# Side-chain swaps in a minibinder against a YtzH-like protein

Target, a YtzH-like protein from Bacillales: MPLNEQHQLTILQDILKNHQVDCCGTVSECQQLERLIQSLIGNQQVDEQMKNTLMDVYNYSLNAQNSKNMDDHINQHQDRLSMWIDDLNNYNMT

Starting binder, 77 residues: SYRRELREALEAVEDLIEYVEEGNDEGFVAVFHLARALLPLFAEYWKRIYKAWRAGKEEALKVLRETRRDVIRMLAQ

Predicted starting complex, target first:
């Protein structure tokens, strides 16, 4: 199935919600976040605030992959995950 | 409609089976998270599938095939 911008944002949000709710994740999910963010920034005109949010999530995903304990990394970012999800919801709803 | 969502769920589950058989984690993650977000009526199935996927390929295929069978039965009603 071809992925449009709306599908890419939907997948991105669902992965972050999964990390927030279940406090666990996988390397594959983090790699998908990286690919989705690269696509969104490279192929879309995003405002500066959204670009900053996407770059923060990108760095989060890199650090999660490289951490010795990914679940601990996710737990340490719960406040950030909540903020990023809210930012993305506001963008996606407009 | 409910029947359209059943067909979409079946299509997603069949894609997920193929991605697990191929070892295509990228395809799995994309389809799974999209399907879970767009088809919330099947929330209990998505929950079981995610747990199985984290457990390994064999468990993932077992749960996915059970889900496919259930959705086909629902479509046949």
């Amino acid at each position: 199935m071809p992925l449009n911008e709306q599908h890419q944002l939907t997948i991105l949000q669902d992965i972050l919600k999964n990390h927030q709710v279940d406090c666990c994740g996988t390397v594959s999910e983090c790699q998908q976040l990286e690919r989705l963010i690269q696509s969104l920034i490279g192929n879309q005109q995003v405002d500066e605030q959204m670009k900053n949010t996407l770059m923060d999530v990108y760095n989060y995903s890199l650090n999660a992959q490289n951490s010795k304990n990914m679940d601990d990394h996710i737990n340490q970012h719960q406040d950030r995950l909540s903020m990023w999800i809210d930012d993305l919801n506001n963008y996606n709803m407009t | 409609s409910y029947r359209r969502e059943l067909r979409e769920a079946l299509e997603a589950v069949e894609d997920l089976i193929e991605y697990v058989e191929e070892g295509n984690d990228e395809g799995f993650v994309a389809v799974f998270h999209l399907a879970r977000a767009l088809l919330p009526l099947f929330a209990e199935y998505w929950k079981r599938i995610y747990k199985a996927w984290r457990a390994g390929k064999e468990e993932a295929l077992k749960v996915l095939r059970e889900t496919r069978r259930d959705v086909i039965r629902m479509l046949a009603q």

The site comprises target residues H7, T10, I11, D14, I15, N18, D22, S28, E29, Q32, R35 and D71 in helices, and L3, C24, G25 and T26 in loops. The binder meets it mainly through helix 2, with additional contacts from helix 3. All structures and binding effects here are computed predictions, not measurements. Each variant is built on and compared with the incumbent, the best design so far.

## 1. R36H

Binder R36, in helix 2, forms a salt bridge with target D14, hydrogen-bonds to its backbone, and both packs against and hydrogen-bonds to target N18. If R36H is made, the binder is predicted to bind better, and this variant becomes the incumbent.

H36 hydrogen-bonds to and rests against D14 but leaves N18, as does binder Y50. The compact ring may fit beside D14 better than a long, flexible arginine, although the contacts alone do not explain the gain.

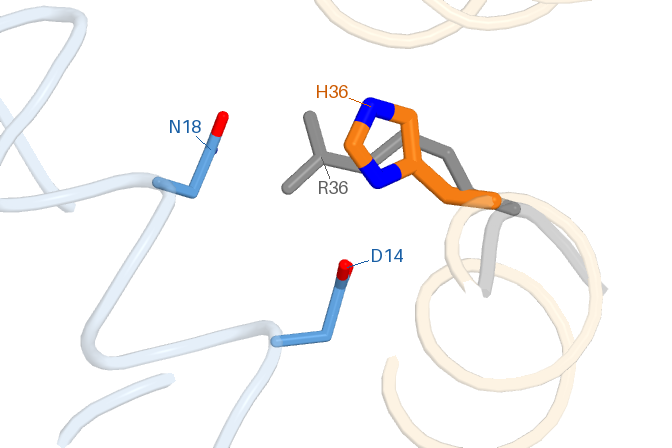
R36H beside target D14 and N18, with the old side chain in gray, the new one in orange and target residues in blue. Throughout, dashed lines are the polar contacts of just the one model drawn; some don't hold up in repeat predictions, and the text doesn't count them.

## 2. H36G

Binder H36 packs and hydrogen-bonds against target D14. Assuming the binder acquires H36G, the modelled complex is far less stable.

No reliable binding arrangement emerges. Glycine offers D14 no side chain, and its flexibility may also weaken helix 2.

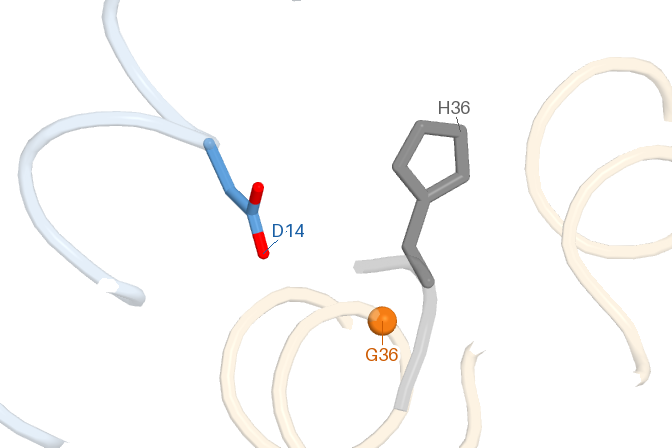
H36G near target D14.

## 3. D25E/V29K/H33R

In binder helix 2, D25 hydrogen-bonds to target S28, and V29 lies against target S28, E29 and Q32. Binder H33 contacts target I11, D14, I15, N18 and E29, hydrogen-bonding to both acids. This variant's predicted affinity falls sharply.

Its placement is uncertain. Long, charged side chains may fit poorly here despite the nearby acids, but no single swap can be blamed.

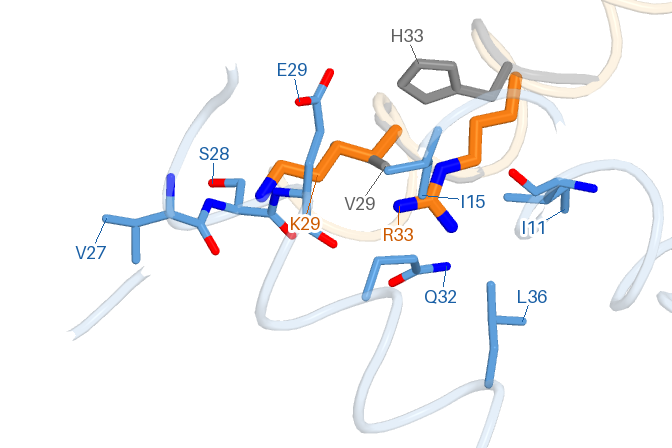
H33R and V29K, overlaid on the earlier design's pose, near target I11, I15, S28, E29 and Q32.

## 4. H33M

This swap alone replaces the binder histidine that bridges target D14 and E29 beside I11 and I15. With H33M, the binder is expected to bind much less tightly.

The prediction settles on no dependable pose. Methionine could suit the isoleucines, but probably leaves the acids without a hydrogen-bond donor between them.

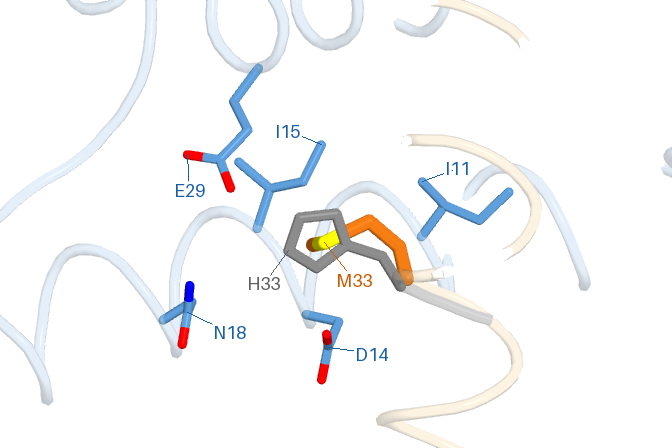
H33M, overlaid on the earlier design's pose, among target I11, D14, I15, N18 and E29.

## 5. K62R

Binder K62, in helix 4, has no persistent target contact. For K62R, predicted binding is about the same as the incumbent's, and the swap is not kept.

R62 also makes no lasting contact. Retaining a positive charge away from the site presumably changes little.

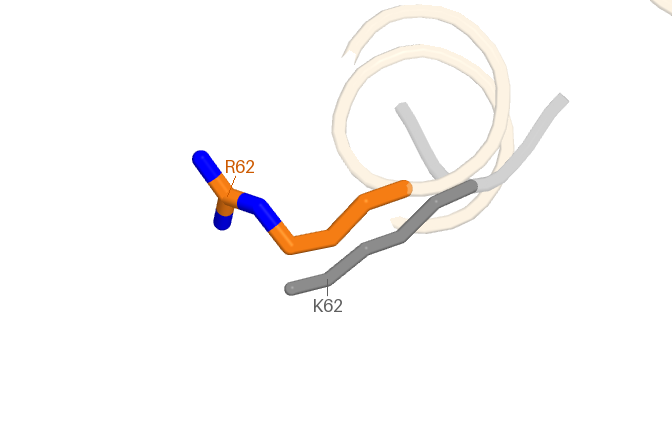
K62R, with no target residue near enough to draw.

## 6. D25E/V29K/Y50F

Binder D25 hydrogen-bonds to target S28, and binder V29 touches target S28, E29 and Q32. Binder Y50, in helix 3, packs against and hydrogen-bonds to target E29. If these swaps are made, the binder is predicted to bind far worse.

No convincing pose results. Phenylalanine lacks the hydroxyl that serves E29, but D25E/V29K is shared with variant 3 and could account for the loss by itself.

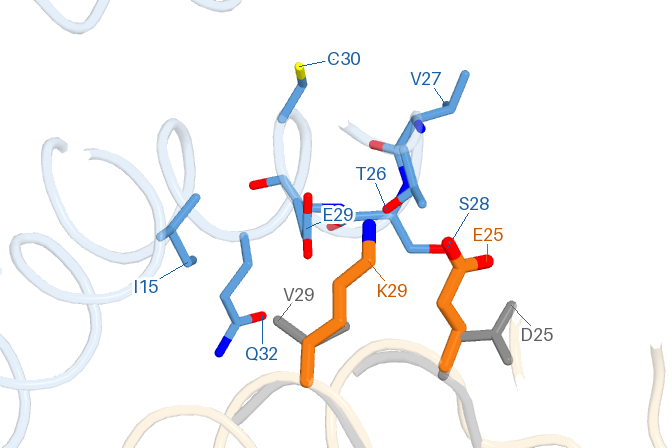
V29K and D25E, overlaid on the earlier design's pose, near target S28, E29 and Q32.

## 7. H33F

Binder H33 sits against target I11, I15 and N18 while hydrogen-bonding to target D14 and E29. Assuming the binder acquires H33F, the complex is predicted to be much less stable.

The binding mode is unresolved. Phenylalanine keeps an aromatic ring but has no ring nitrogens. Together with H33M, this suggests that hydrophobic packing cannot replace histidine's polar bonds.

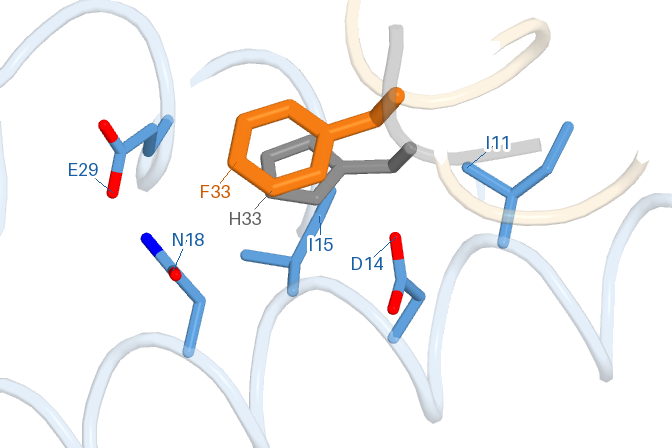
H33F among target I11, D14, I15, N18 and E29.

## 8. L34Y

Binder L34, in helix 2, nestles against target H7, T10 and I11. The L34Y variant's predicted affinity decreases.

Y34 retains H7 and I11 but loses T10. A large, flat ring probably follows this surface less closely than branched leucine.

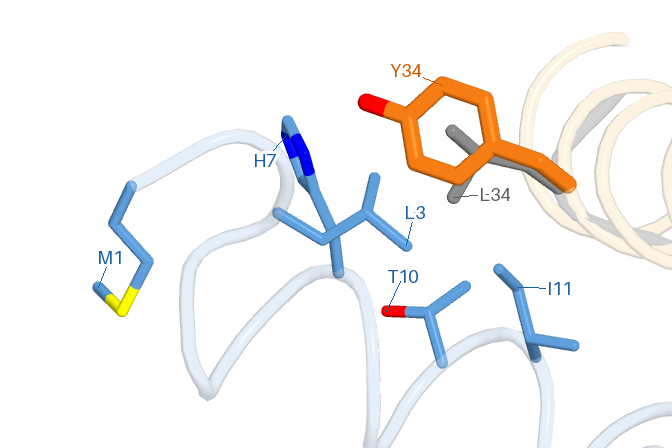
L34Y near target H7, T10 and I11.

## 9. A37V

Binder A37, in helix 2, rests on target D14. With A37V, the binder is expected to bind far less tightly.

The complex cannot be modelled with confidence. Valine's extra methyl groups may crowd a close approach between the helices.

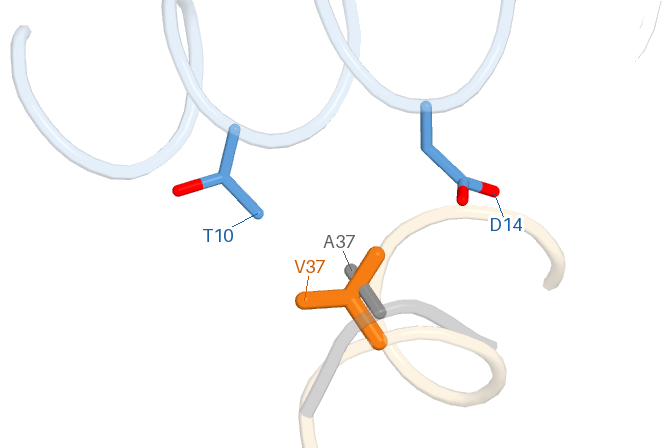
A37V beside target T10 and D14.

## 10. E26L/V29I/L34I

Binder E26 lies against target R35 and forms a salt bridge with it. Binder V29 contacts target S28, E29 and Q32, and binder L34 contacts target H7, T10 and I11. For this combination, predicted binding is much looser.

No trustworthy pose is found. Leucine cannot pair with R35's charge, and the isoleucines may disturb the packing of helix 2, but these effects are not separated.

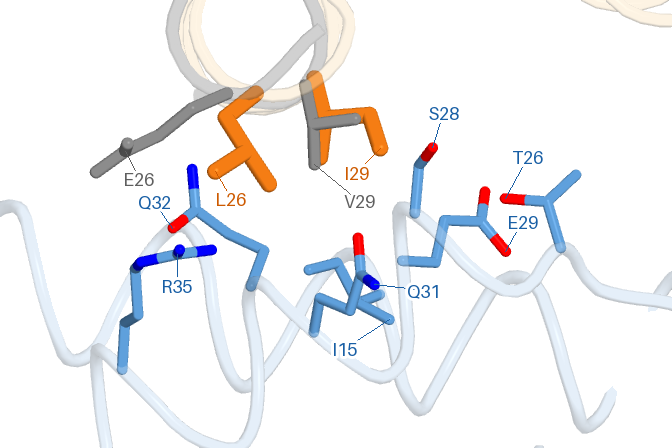
V29I and E26L near target S28, E29, Q32 and R35.

## 11. A30I

Binder A30, in helix 2, only grazes target L3, I11 and Q32. If A30I is made, the binder is predicted to bind better, and R36H/A30I becomes the incumbent.

I30 packs against L3 and Q32. The larger hydrophobic side chain probably fills space that alanine leaves empty.

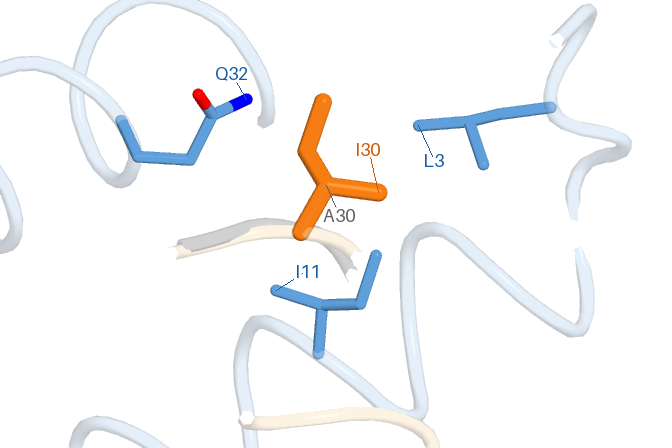
A30I beside target L3, I11 and Q32.

## 12. L38P

Binder L38, late in helix 2, merely brushes target T10. Assuming the binder acquires L38P, the computed complex is far less stable.

The binder finds no well-defined position. Since the old contact is marginal, the likelier cause is structural: proline lacks a backbone NH and may distort the binding helix.

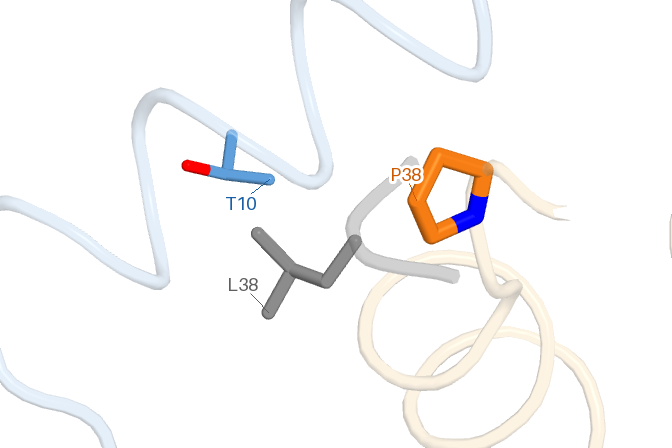
L38P, overlaid on the earlier design's pose, near target T10.

## 13. I30L/L41G/R54K

Binder I30 contacts target L3 and Q32, while binder L41, in a loop, has no stable target contact. Binder R54, in helix 3, lies against target C24 and hydrogen-bonds to the backbone of target G25. This variant's predicted affinity drops.

L30 keeps L3 and Q32 and adds target I11, and G41 remains out of contact. K54 touches target T26 instead of C24 and G25. The lost backbone bond or a looser binder loop could be responsible; neither is tested alone.

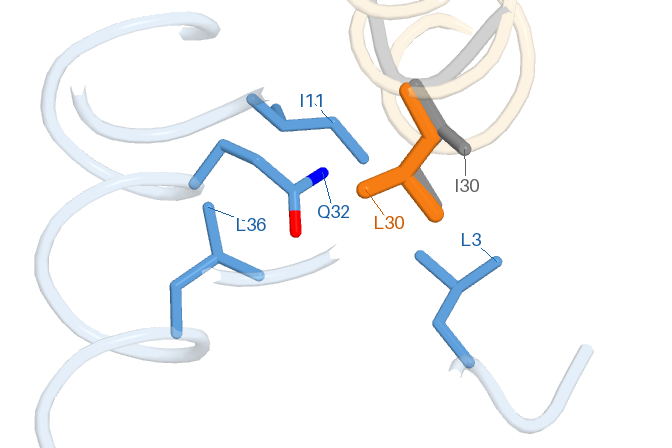
I30L near target L3, I11 and Q32.

## 14. V31I

Binder V31, in helix 2, makes no consistent contact with the target. With V31I, the binder is expected to bind about as tightly, and the incumbent stands.

I31 just reaches target M1, a contact apparently too marginal to matter.

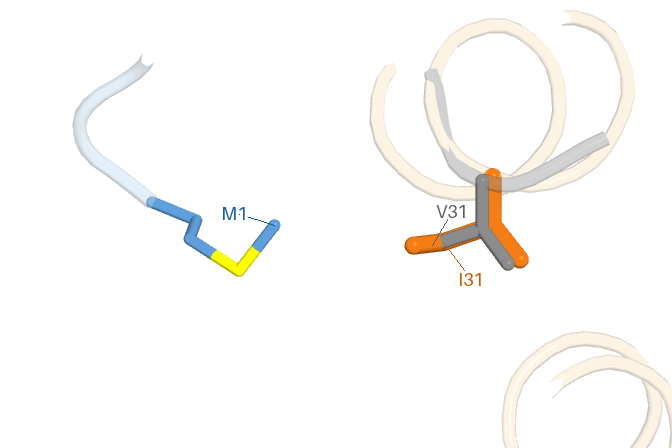
V31I near target M1.

## 15. A37V

The swap from variant 9 is now made in the I30-bearing incumbent, where binder A37 still rests on target D14. For A37V, predicted binding is again much looser.

This time a pose is available. V37 touches target T10 and D14, and binder D25 gains packing against target S28, but binder H33 loses target N18. The added bulk plausibly shifts helix 2 out of its preferred fit.

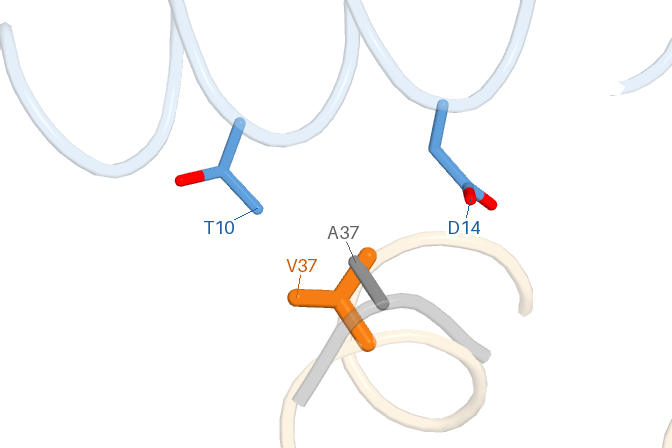
A37V against target T10 and D14.

## 16. A9L/A43P/R69E

Binder A9, A43 and R69, in helices 1, 3 and 4 respectively, have no sustained target contacts. If these swaps are made, the binder is predicted to bind better, and all three are kept.

The new residues also lack such contacts, so the interface does not explain the gain. Altered internal packing, backbone rigidity or overall charge might contribute, but no individual swap can be credited.

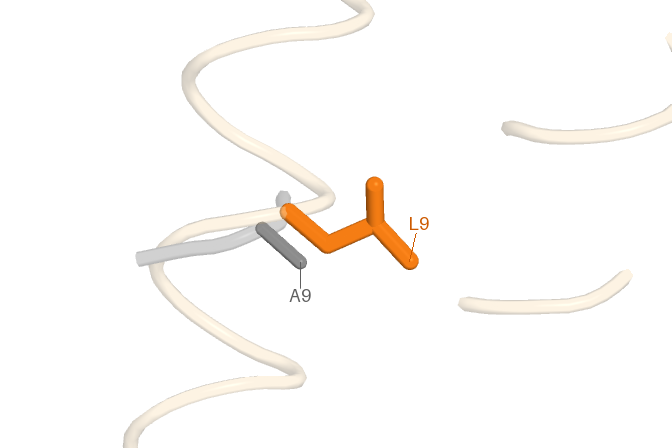
A9L, with no target residue near enough to draw.

## Final design and what the target favors

The best design overall, A9L/A30I/R36H/A43P/R69E, has a confidently modelled interface and is predicted to bind far better than the starting binder.

Final sequence: SYRRELRELLEAVEDLIEYVEEGNDEGFVIVFHLAHALLPLFPEYWKRIYKAWRAGKEEALKVLRETREDVIRMLAQ

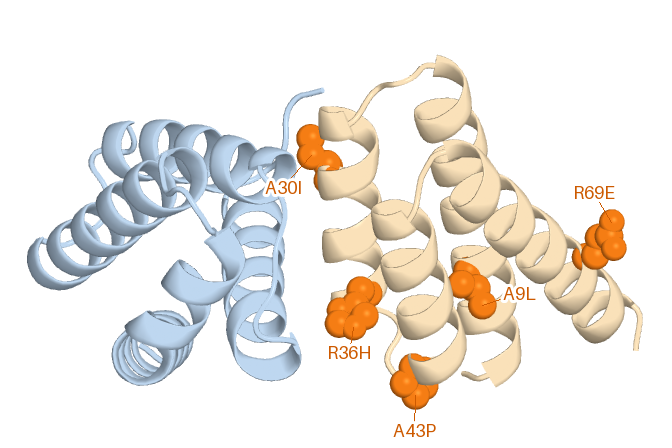
The final complex, with the target in pale blue, the binder in pale orange and side chains that differ from the start as orange spheres.

The predictions favor an intact binder helix 2 with histidines facing the target's acids: H33 bonding to both D14 and E29, and H36 to D14. Around them, binder position 30 benefits from isoleucine against target L3 and Q32, position 34 prefers leucine to tyrosine against target H7, T10 and I11, and position 37 favors a small alanine beside target D14.

The final design also pairs binder D25 with target S28, E26 with target R35, and V29 with target S28, E29 and Q32. From helix 3, binder Y50 bonds to target E29, W53 rests on target T26, and R54 engages target C24 and G25 and forms a salt bridge with target D71. None of these binder residues is swapped alone, so their individual importance is less certain.

The predictions disfavor nonpolar replacements at binder position 33, glycine at 36, added bulk at 37, proline at 38, and variants containing D25E/V29K.